Antibody Fv designs against a SpoIIAA-like protein

The target, a SpoIIAA-like protein from Rufibacter radiotolerans: MTMQLVLPQVYFKSPNLVIRFDQERQFGTAMWKGHLSSTDLREGVLLCNHVVDTYSLTRWLGDNRQMKAFSPEDEQWIIETQLPLIIASPLRRMATLVSQDQAQVAAVEHMIERAEGLHHLALQDFHYEDAALQWLLQDF

The starting Fv: VH: EVQLVESGGGLIQPGGSLRLSCAASGFTLSNQAMSWVRQAPGKGLEWVSVIGGSGKINYADSVKGRFTISRDNSKNTLYLQMSSLRAEDTAVYYCARVLPGDELYWGQGTMVTVSS VL: DIQMTQSPFTLSASVGDRVTITCRASQSSFLVLNWYQQKPGKAPKLLIYAADELQSGVPSRFSGSESGTDFTLTISSLQPEDFATYYCQQYFLGTWTFGQGTKVEIK

A model of the two together, with the target as the first chain:
């Protein structure tokens, strides 16, 4: 049972962030790379949320495998800002491909813990892209 | 074929109100990002408002508090309710659909003239 | 908010000329930038999205590039149908902004 993945359209690209989406499948991706300044990180997070809202996306893949840790202040900002935005958005599933950086992994796990008990939104981390995509693309 | 047909423009006095309509055909308007953009005579393009696929709404600062974007999915129609109109609101108003790849697919426009 | 300064406002050129139009953003940030062509009495048509991606059906003589806060639209060899007004458009943090426009006229 092989799913043919159609490459998402490019929405935004920079050295540290590439955002793609597929409006037909209501699927978006963000590929993060390296260390981002606080400004770039926060702008990138808000831009991802804009894409989710604009195109009414229900599935999101955050690819953090090449992303470095960010400051505790930025982690707190993401938790306080991104989680409410995700909850208010059309998203039903959000997968994270885990970073090699332990601090980054811990931040994502804090978000997953904070989201426990939300019936309409599932957050889960993965080590492998195929598993994340299989989980994301399940029917609702 | 996708079509957007704007209507409701006309001449209005300053301080007046007017509602623009944009009838959509060839696609279902619900869950689609839609926008209003205006162009004053002899001037450039100015974004007015957007309603995202999620229903999230944003306005340009120049119209915030005076204009309201909305849609009626049963009529497949986008609206712009304008109030407290000023001379600087004089423009052709375009309805637009936000397509994949950030393309705006534009209607033909409707002229609004605000003159004392 | 981010201001877009588009230059030049008017450009006179001949068929076959290489034409360059620039939009400068007021600050460096994660901008989403598109280029549009508008002919008289017509709605704008998308040429370039995501700064440098060519829209389907647009001739390859059109290209976009980005350097710092400067975004550039280039027409490698101007054709008679390219005489029009060109706009950049950007999105940033909930706001769309258009440049002032560049009218490309026959010399």
């Amino acid at each position: 049972m092989t799913m043919q993945l159609v490459l998402p359209q490019v929405y935004f690209k920079s050295p540290n962030l590439v955002i793609r989406f597929d409006q037909e499948r209501q699927f978006g991706t963000a590929m993060w790379k390296g260390h981002l300044s606080s400004t770039d990180l926060r702008e990138g997070v808000l831009l991802c949320n804009h894409v989710v809202d604009t195109y009414s996306l229900t599935r999101w893949l955050g690819d953090n495998r090449q992303m470095k840790a960010f400051s505790p202040e930025d982690e707190q900002w993401i938790i306080e800002t991104q989680l409410p935005l995700i909850i208010a958005s059309p998203l039903r599933r959000m997968a994270t491909l885990v970073s090699q950086d332990q601090a980054q992994v811990a931040a994502v796990e804090h978000m997953i813990e904070r989201a426990e008990g939300l019936h309409h939104l599932a957050l889960q981390d993965f080590h492998y892209e195929d598993a994340a995509l299989q989980w994301l693309l399940q029917d609702f | 074929e996708v079509q957007l047909v704007e209507s409701g423009g006309g001449l209005i006095q300053p301080g007046g109100s007017l509602r623009l309509s944009c009838a959509a055909s060839g696609f279902t308007l619900s869950n689609q990002a839609m926008s209003w953009v205006r162009q004053a005579p002899g001037k450039g393009l100015e974004w007015v408002s957007v309603i995202g696929g999620s229903g999230k709404i944003n306005y340009a600062d120049s119209v915030k508090g005076r204009f309201t974007i909305s849609r009626d999915n049963s009529k497949n129609t986008l609206y712009l309710q304008m109030s407290s109109l000023r001379a600087e609101d004089t423009a052709v108003y375009y309805c637009a659909r936000v397509l994949p790849g950030d393309e705006l697919y534009w209607g033909q426009g409707t002229m609004v003239t605000v003159s004392s | 908010d981010i201001q877009m300064t588009q230059s030049p406002f008017t450009l006179s050129a001949s068929v076959g000329d290489r034409v360059t139009i620039t939009c400068r953003a007021s600050q460096s940030s994660f901008l989403v930038l598109n280029w549009y062509q508008q002919k008289p009495g017509k709605a704008p048509k998308l040429l370039i999205y995501a700064a440098d991606e060519l829209q389907s059906g647009v001739p390859s003589r059109f290209s976009g590039s980005e350097s710092g806060t400067d975004f550039t639209l280039t027409i490698s060899s101007l054709q008679p149908e390219d005489f029009a007004t060109y706009y950049c458009q950007q999105y940033f943090l909930g706001t769309w902004t258009f440049g002032q426009g560049t009218k490309v006229e026959i010399k």

Binder residues are marked HC (heavy chain) or LC (light chain) and numbered sequentially along each chain; unmarked residues belong to the target. The site centres on a helical stretch from Asp40 to Tyr55, flanked by strands bearing Tyr11, Phe12, Leu17 and Phe21. Initially, CDR-H2 meets Asp53 and Thr54, CDR-H3 reaches Phe21 and Tyr55, and the light chain covers Phe12, Glu43, Leu47 and His50.

All structures are computed, and every effect reported comes from a model's assessment of the interface, not from measurement. Each design is built on and compared with the reference, the best design so far.

1. Threonine goes in place of HC Ser54, which hydrogen-bonds to Asp53 and rests against Pro90. The edit is predicted to be harmless, and the reference stands. Threonine keeps the packing and the backbone-to-backbone bond but loses the bond to the Asp53 side chain, while HC Gly53 gains one to Ser56. An extra methyl group apparently fits.

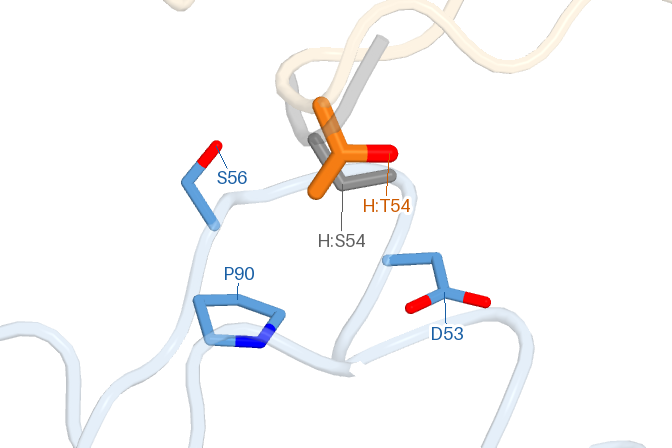
Threonine in place of HC Ser54 near Asp53, Ser56 and Pro90, with the old side chain gray, the new one orange and target residues blue. Each close-up shows one of several predicted models, with close polar atoms joined by dashes; the text follows the consensus of the predictions, so the two can differ.

2. Histidine in place of HC Gly53, whose backbone bonds to those of Asp53 and Thr54, is paired with phenylalanine in place of LC Val32, which touches Tyr11, Phe12 and Leu47. The design ranks far lower and is dropped. The model cannot place it reliably. Either ring could crowd a close-fitting surface, but their effects cannot be separated.

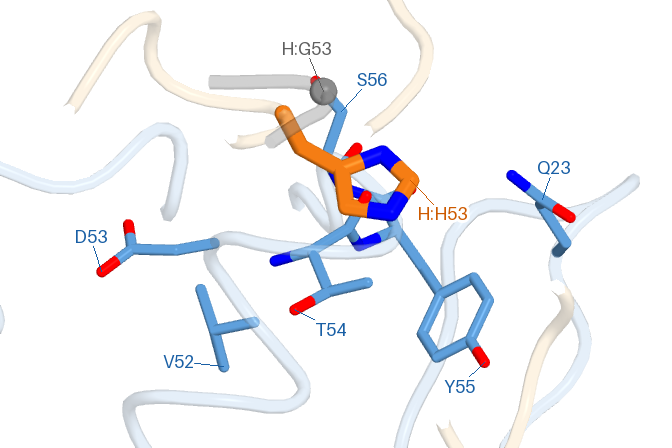
Histidine in place of HC Gly53, laid onto the earlier pose, with target residues including Asp53, Thr54 and Tyr55.

3. This design has leucine in place of LC Val32 and asparagine in place of LC Glu53, which forms a salt bridge with Lys13. It is a better predicted binder and becomes the reference. The leucine contacts Tyr11 and Phe12 but not Leu47, and the asparagine has no stable partner. The salt bridge from LC Asp52 to Lys13 also disappears, while CDR-H3 gains hydrogen bonds to Tyr55 and Tyr11. A small shift in pose may explain the gain, which cannot be assigned to either edit alone.

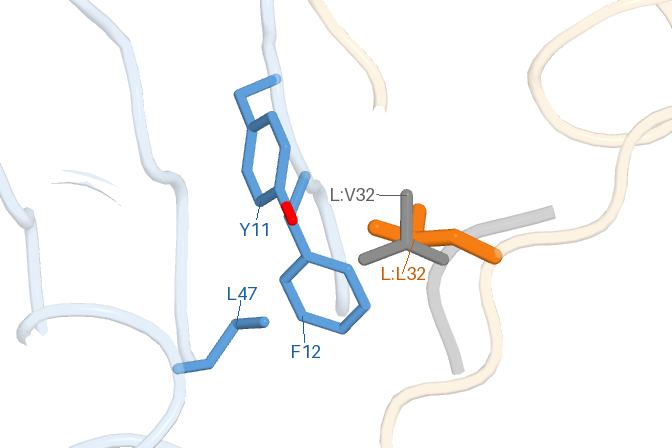
Leucine in place of LC Val32, with Tyr11, Phe12 and Leu47.

4. Asparagine goes in place of HC Ser54, which now bonds to both the side chain and the backbone of Asp53. The modelled interaction gets much weaker, so serine stays. Asparagine keeps most contacts but lacks serine's side-chain bond to the Asp53 backbone, and HC Lys56 comes away from Asp53. The amide may be too large for this spot.

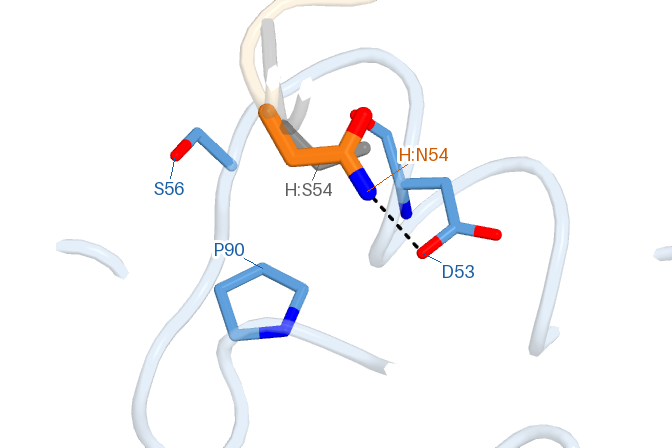
Asparagine in place of HC Ser54, with Asp53, Ser56 and Pro90.

5. The edits are isoleucine in place of HC Leu99, whose backbone bonds to Tyr55, and aspartate in place of LC Leu93, which lies against Leu46. This is a much poorer predicted binder and is discarded. No dependable pose emerges. A carboxylate would suit Leu46 and nearby Glu43 poorly, though the branched isoleucine could also disturb CDR-H3.

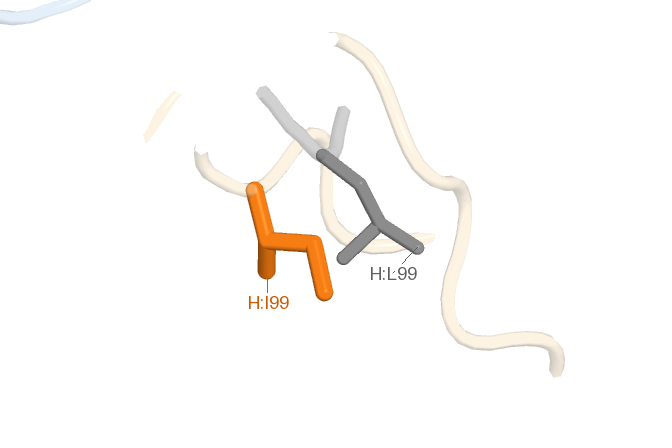
Isoleucine in place of HC Leu99, with no target residue near enough to draw.

6. Serine in place of HC Gly52, which only grazes Asp53 and Thr54, accompanies tyrosine in place of LC Phe92, which rests on Glu43. The design ranks level with the reference, and neither edit is kept. Serine bonds to the Asp53 backbone and tyrosine to Glu43. These bonds may only repay the cost of displacing water.

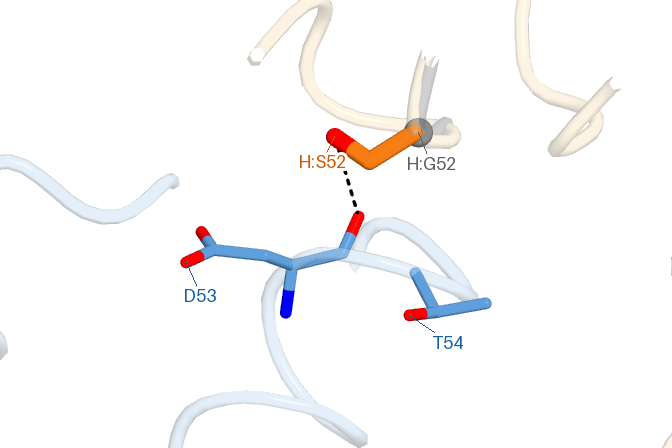
Serine in place of HC Gly52, with Asp53 and Thr54.

7. Methionine goes in place of HC Ser54, the hydrogen-bonding partner of Asp53. The edit is predicted to be very harmful and is rejected. Methionine contacts Ser56 and Pro90 but leaves Asp53, and HC Gly53 also loses its backbone bond to Asp53. The long side chain seems to displace the loop.

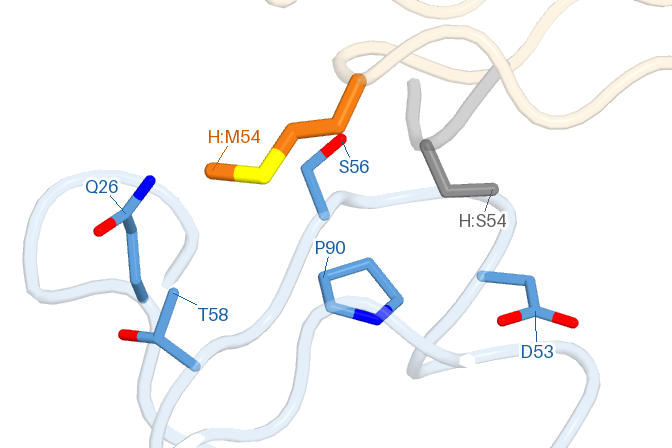
Methionine in place of HC Ser54, with target residues including Asp53, Ser56 and Pro90.

8. The edit is valine in place of LC Phe30, whose ring sits among Phe12, Leu17, Asp40, Glu43 and Gly44. The design ranks lower, and phenylalanine is retained. Valine merely brushes Phe12 and Lys13, and LC Leu32 loses touch with Phe12. Valine is probably too short to fill the space between strands and helix.

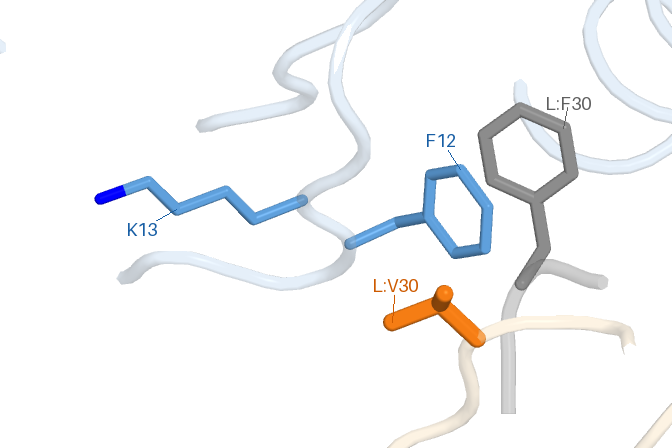
Valine in place of LC Phe30 near Phe12 and Lys13, with the old binder laid onto the new pose.

9. Leucine goes in place of HC Gly52, which has only marginal contact with Asp53 and Thr54. The modelled interaction gets stronger, and this design becomes the reference. Leucine lies across His50, Asp53 and Thr54, likely filling space that glycine leaves empty. This appears to outweigh losing the HC Ala33 contact with Thr54 and some CDR-H3 backbone bonds to Tyr55.

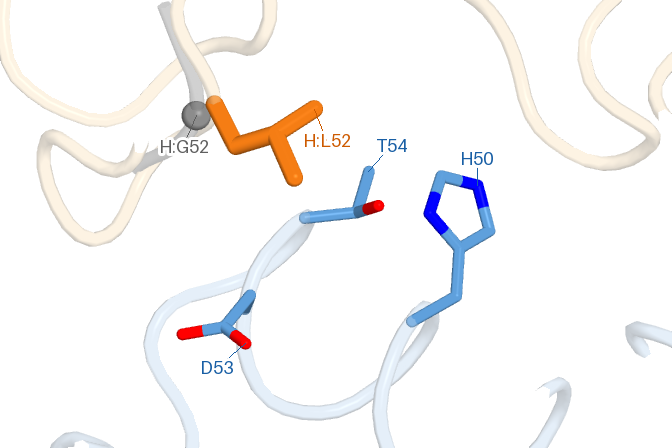
Leucine in place of HC Gly52, with His50, Asp53 and Thr54.

10. Isoleucine in place of HC Leu52, which covers His50, Asp53 and Thr54, comes with alanine in place of LC Phe30, which spans Phe12, Leu17 and the helix. The result is a far poorer predicted binder and is dropped. Isoleucine misses His50, alanine scarcely reaches Phe12, and the bonds from LC Ser28 to Glu43 and LC Ser29 to Asp40 vanish. Design 8 suggests that losing the ring contributes, although both edits may matter.

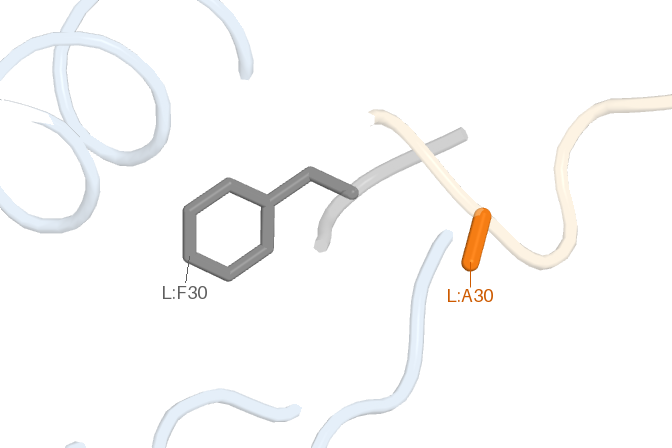
Alanine in place of LC Phe30, with the old binder laid onto the new pose and no target residue near enough to draw.

11. Methionine goes in place of HC Lys56, which lies against Asp53. The edit is predicted to be harmful, so lysine remains. Methionine hardly contacts Asp53. The side chains are similar in length, which points to the value of a positive charge beside the carboxylate.

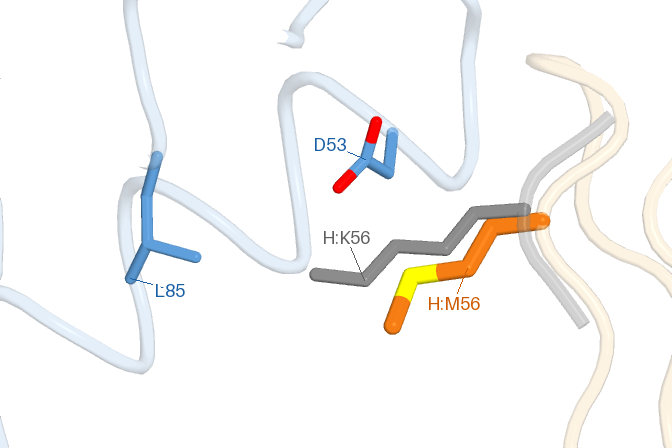
Methionine in place of HC Lys56, with Asp53 and Leu85.

12. With HC Leu52 now present, asparagine again goes in place of HC Ser54, which still bonds to Asp53. The design ranks lower and is set aside. Asparagine adds contact with Ser56, but the side-chain bond to the Asp53 backbone and the HC Lys56 contact are lost as before. Threonine's tolerance in design 1 suggests that size matters more than any one bond.

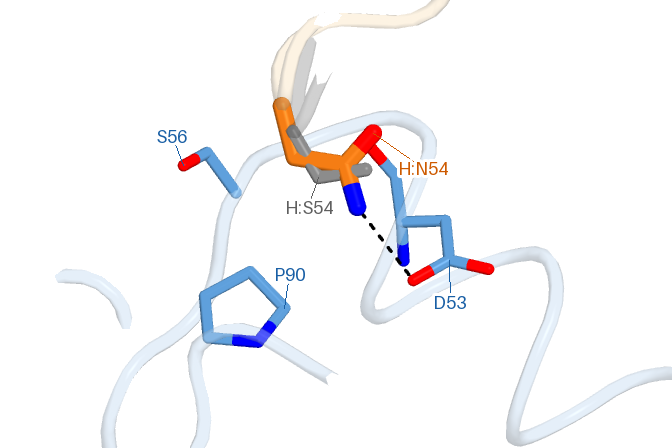
Asparagine in place of HC Ser54, with Asp53, Ser56 and Pro90.

13. Valine returns in place of LC Leu32, now touching Phe12, alongside tyrosine in place of LC Phe92, against Glu43. The modelled interaction gets weaker, and the reference stands. Valine reaches Tyr11, Phe12 and Leu47, and tyrosine bonds to Glu43, so the contacts do not explain the decline. Design 6 carries the same tyrosine without harm, which hints that leucine is preferred at LC 32.

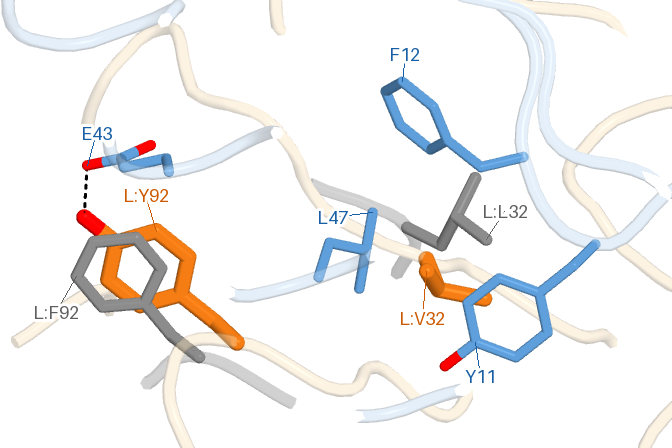
Valine in place of LC Leu32 and tyrosine in place of LC Phe92, with Tyr11, Phe12, Glu43 and Leu47.

14. Glutamine goes in place of HC Leu52, which lies on His50, Asp53 and Thr54. This is a poorer predicted binder, and leucine stays. Glutamine hydrogen-bonds to His50 and Thr54 but no longer packs against His50. Nonpolar cover seems worth more here than added polar bonds.

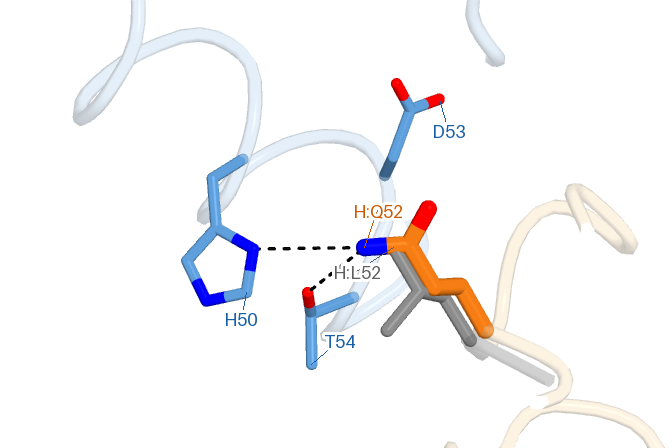
Glutamine in place of HC Leu52, with His50, Asp53 and Thr54.

15. Threonine in place of LC Tyr91, which contacts Leu47 and bonds to His50, is combined with tyrosine in place of LC Phe92, next to Glu43. The pair is predicted to be neutral and is not kept. Threonine only skims Tyr11 and His50, while the new tyrosine bonds to Glu43. HC Leu52 leaves His50 and HC Lys56 leaves Asp53, but new heavy-chain contacts with Thr54 and Tyr55 may compensate.

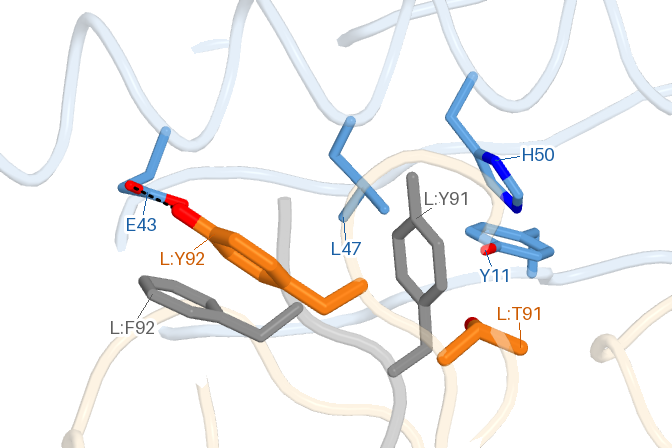
Threonine in place of LC Tyr91 and tyrosine in place of LC Phe92, with Tyr11, Glu43, Leu47 and His50.

16. Arginine goes in place of HC Pro100, which rests on Phe21. The design ranks about the same, leaving the reference unchanged. Arginine gives up Phe21 and bonds to Tyr55 through its backbone, while HC Leu52 slips off His50. The position appears permissive, perhaps because one contact substitutes for another.

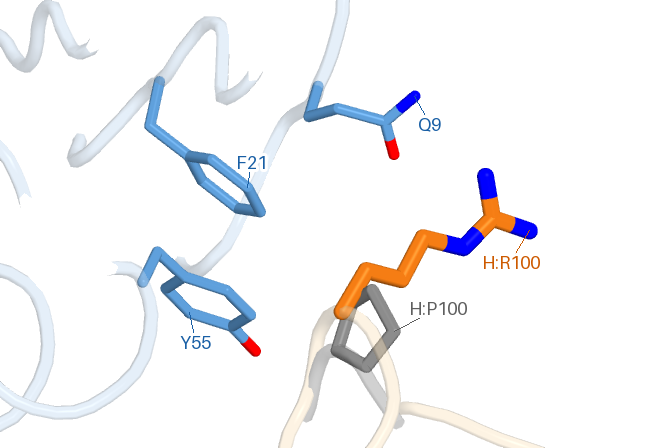
Arginine in place of HC Pro100, with Gln9, Phe21 and Tyr55.

Design 9 is the best overall, carrying HC Leu52, LC Leu32 and LC Asn53. It ranks far higher than the starting Fv, and its interface is predicted with confidence.

Its sequence: VH: EVQLVESGGGLIQPGGSLRLSCAASGFTLSNQAMSWVRQAPGKGLEWVSVILGSGKINYADSVKGRFTISRDNSKNTLYLQMSSLRAEDTAVYYCARVLPGDELYWGQGTMVTVSS VL: DIQMTQSPFTLSASVGDRVTITCRASQSSFLLLNWYQQKPGKAPKLLIYAADNLQSGVPSRFSGSESGTDFTLTISSLQPEDFATYYCQQYFLGTWTFGQGTKVEIK

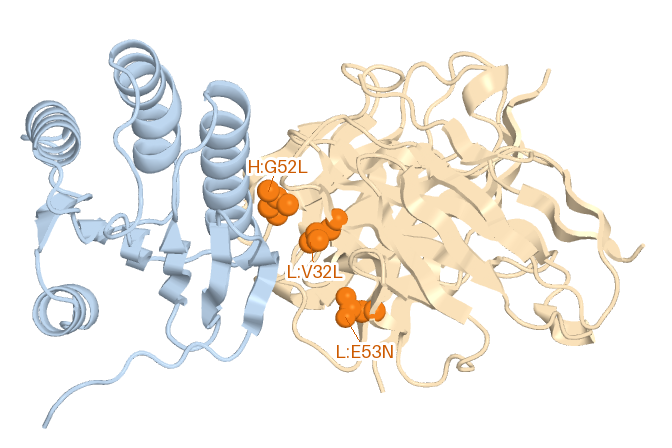
The final complex, with the target pale blue, the binder pale orange and side chains that differ from the start as orange spheres.

The predictions favor a binder that holds both ends of the helical stretch. Around His50, Asp53 and Thr54, they favor leucine at HC 52, serine or threonine at HC 54 and a positive charge at HC 56, with HC Gly53 pairing backbone to backbone. Around Phe12, Leu17 and Glu43, they favor a large aromatic ring at LC 30 and probably leucine at LC 32. HC 100, LC 91 and LC 92 appear more flexible, and the salt bridges to Lys13 dispensable.

They disfavor longer side chains at HC 54, small ones at LC 30 and glutamine at HC 52. Rings at HC 53 and LC 32 warrant caution, as do isoleucine at HC 99 and aspartate at LC 93, though these are seen only in pairs. Across this site, close packing is predicted to help more reliably than extra hydrogen bonds.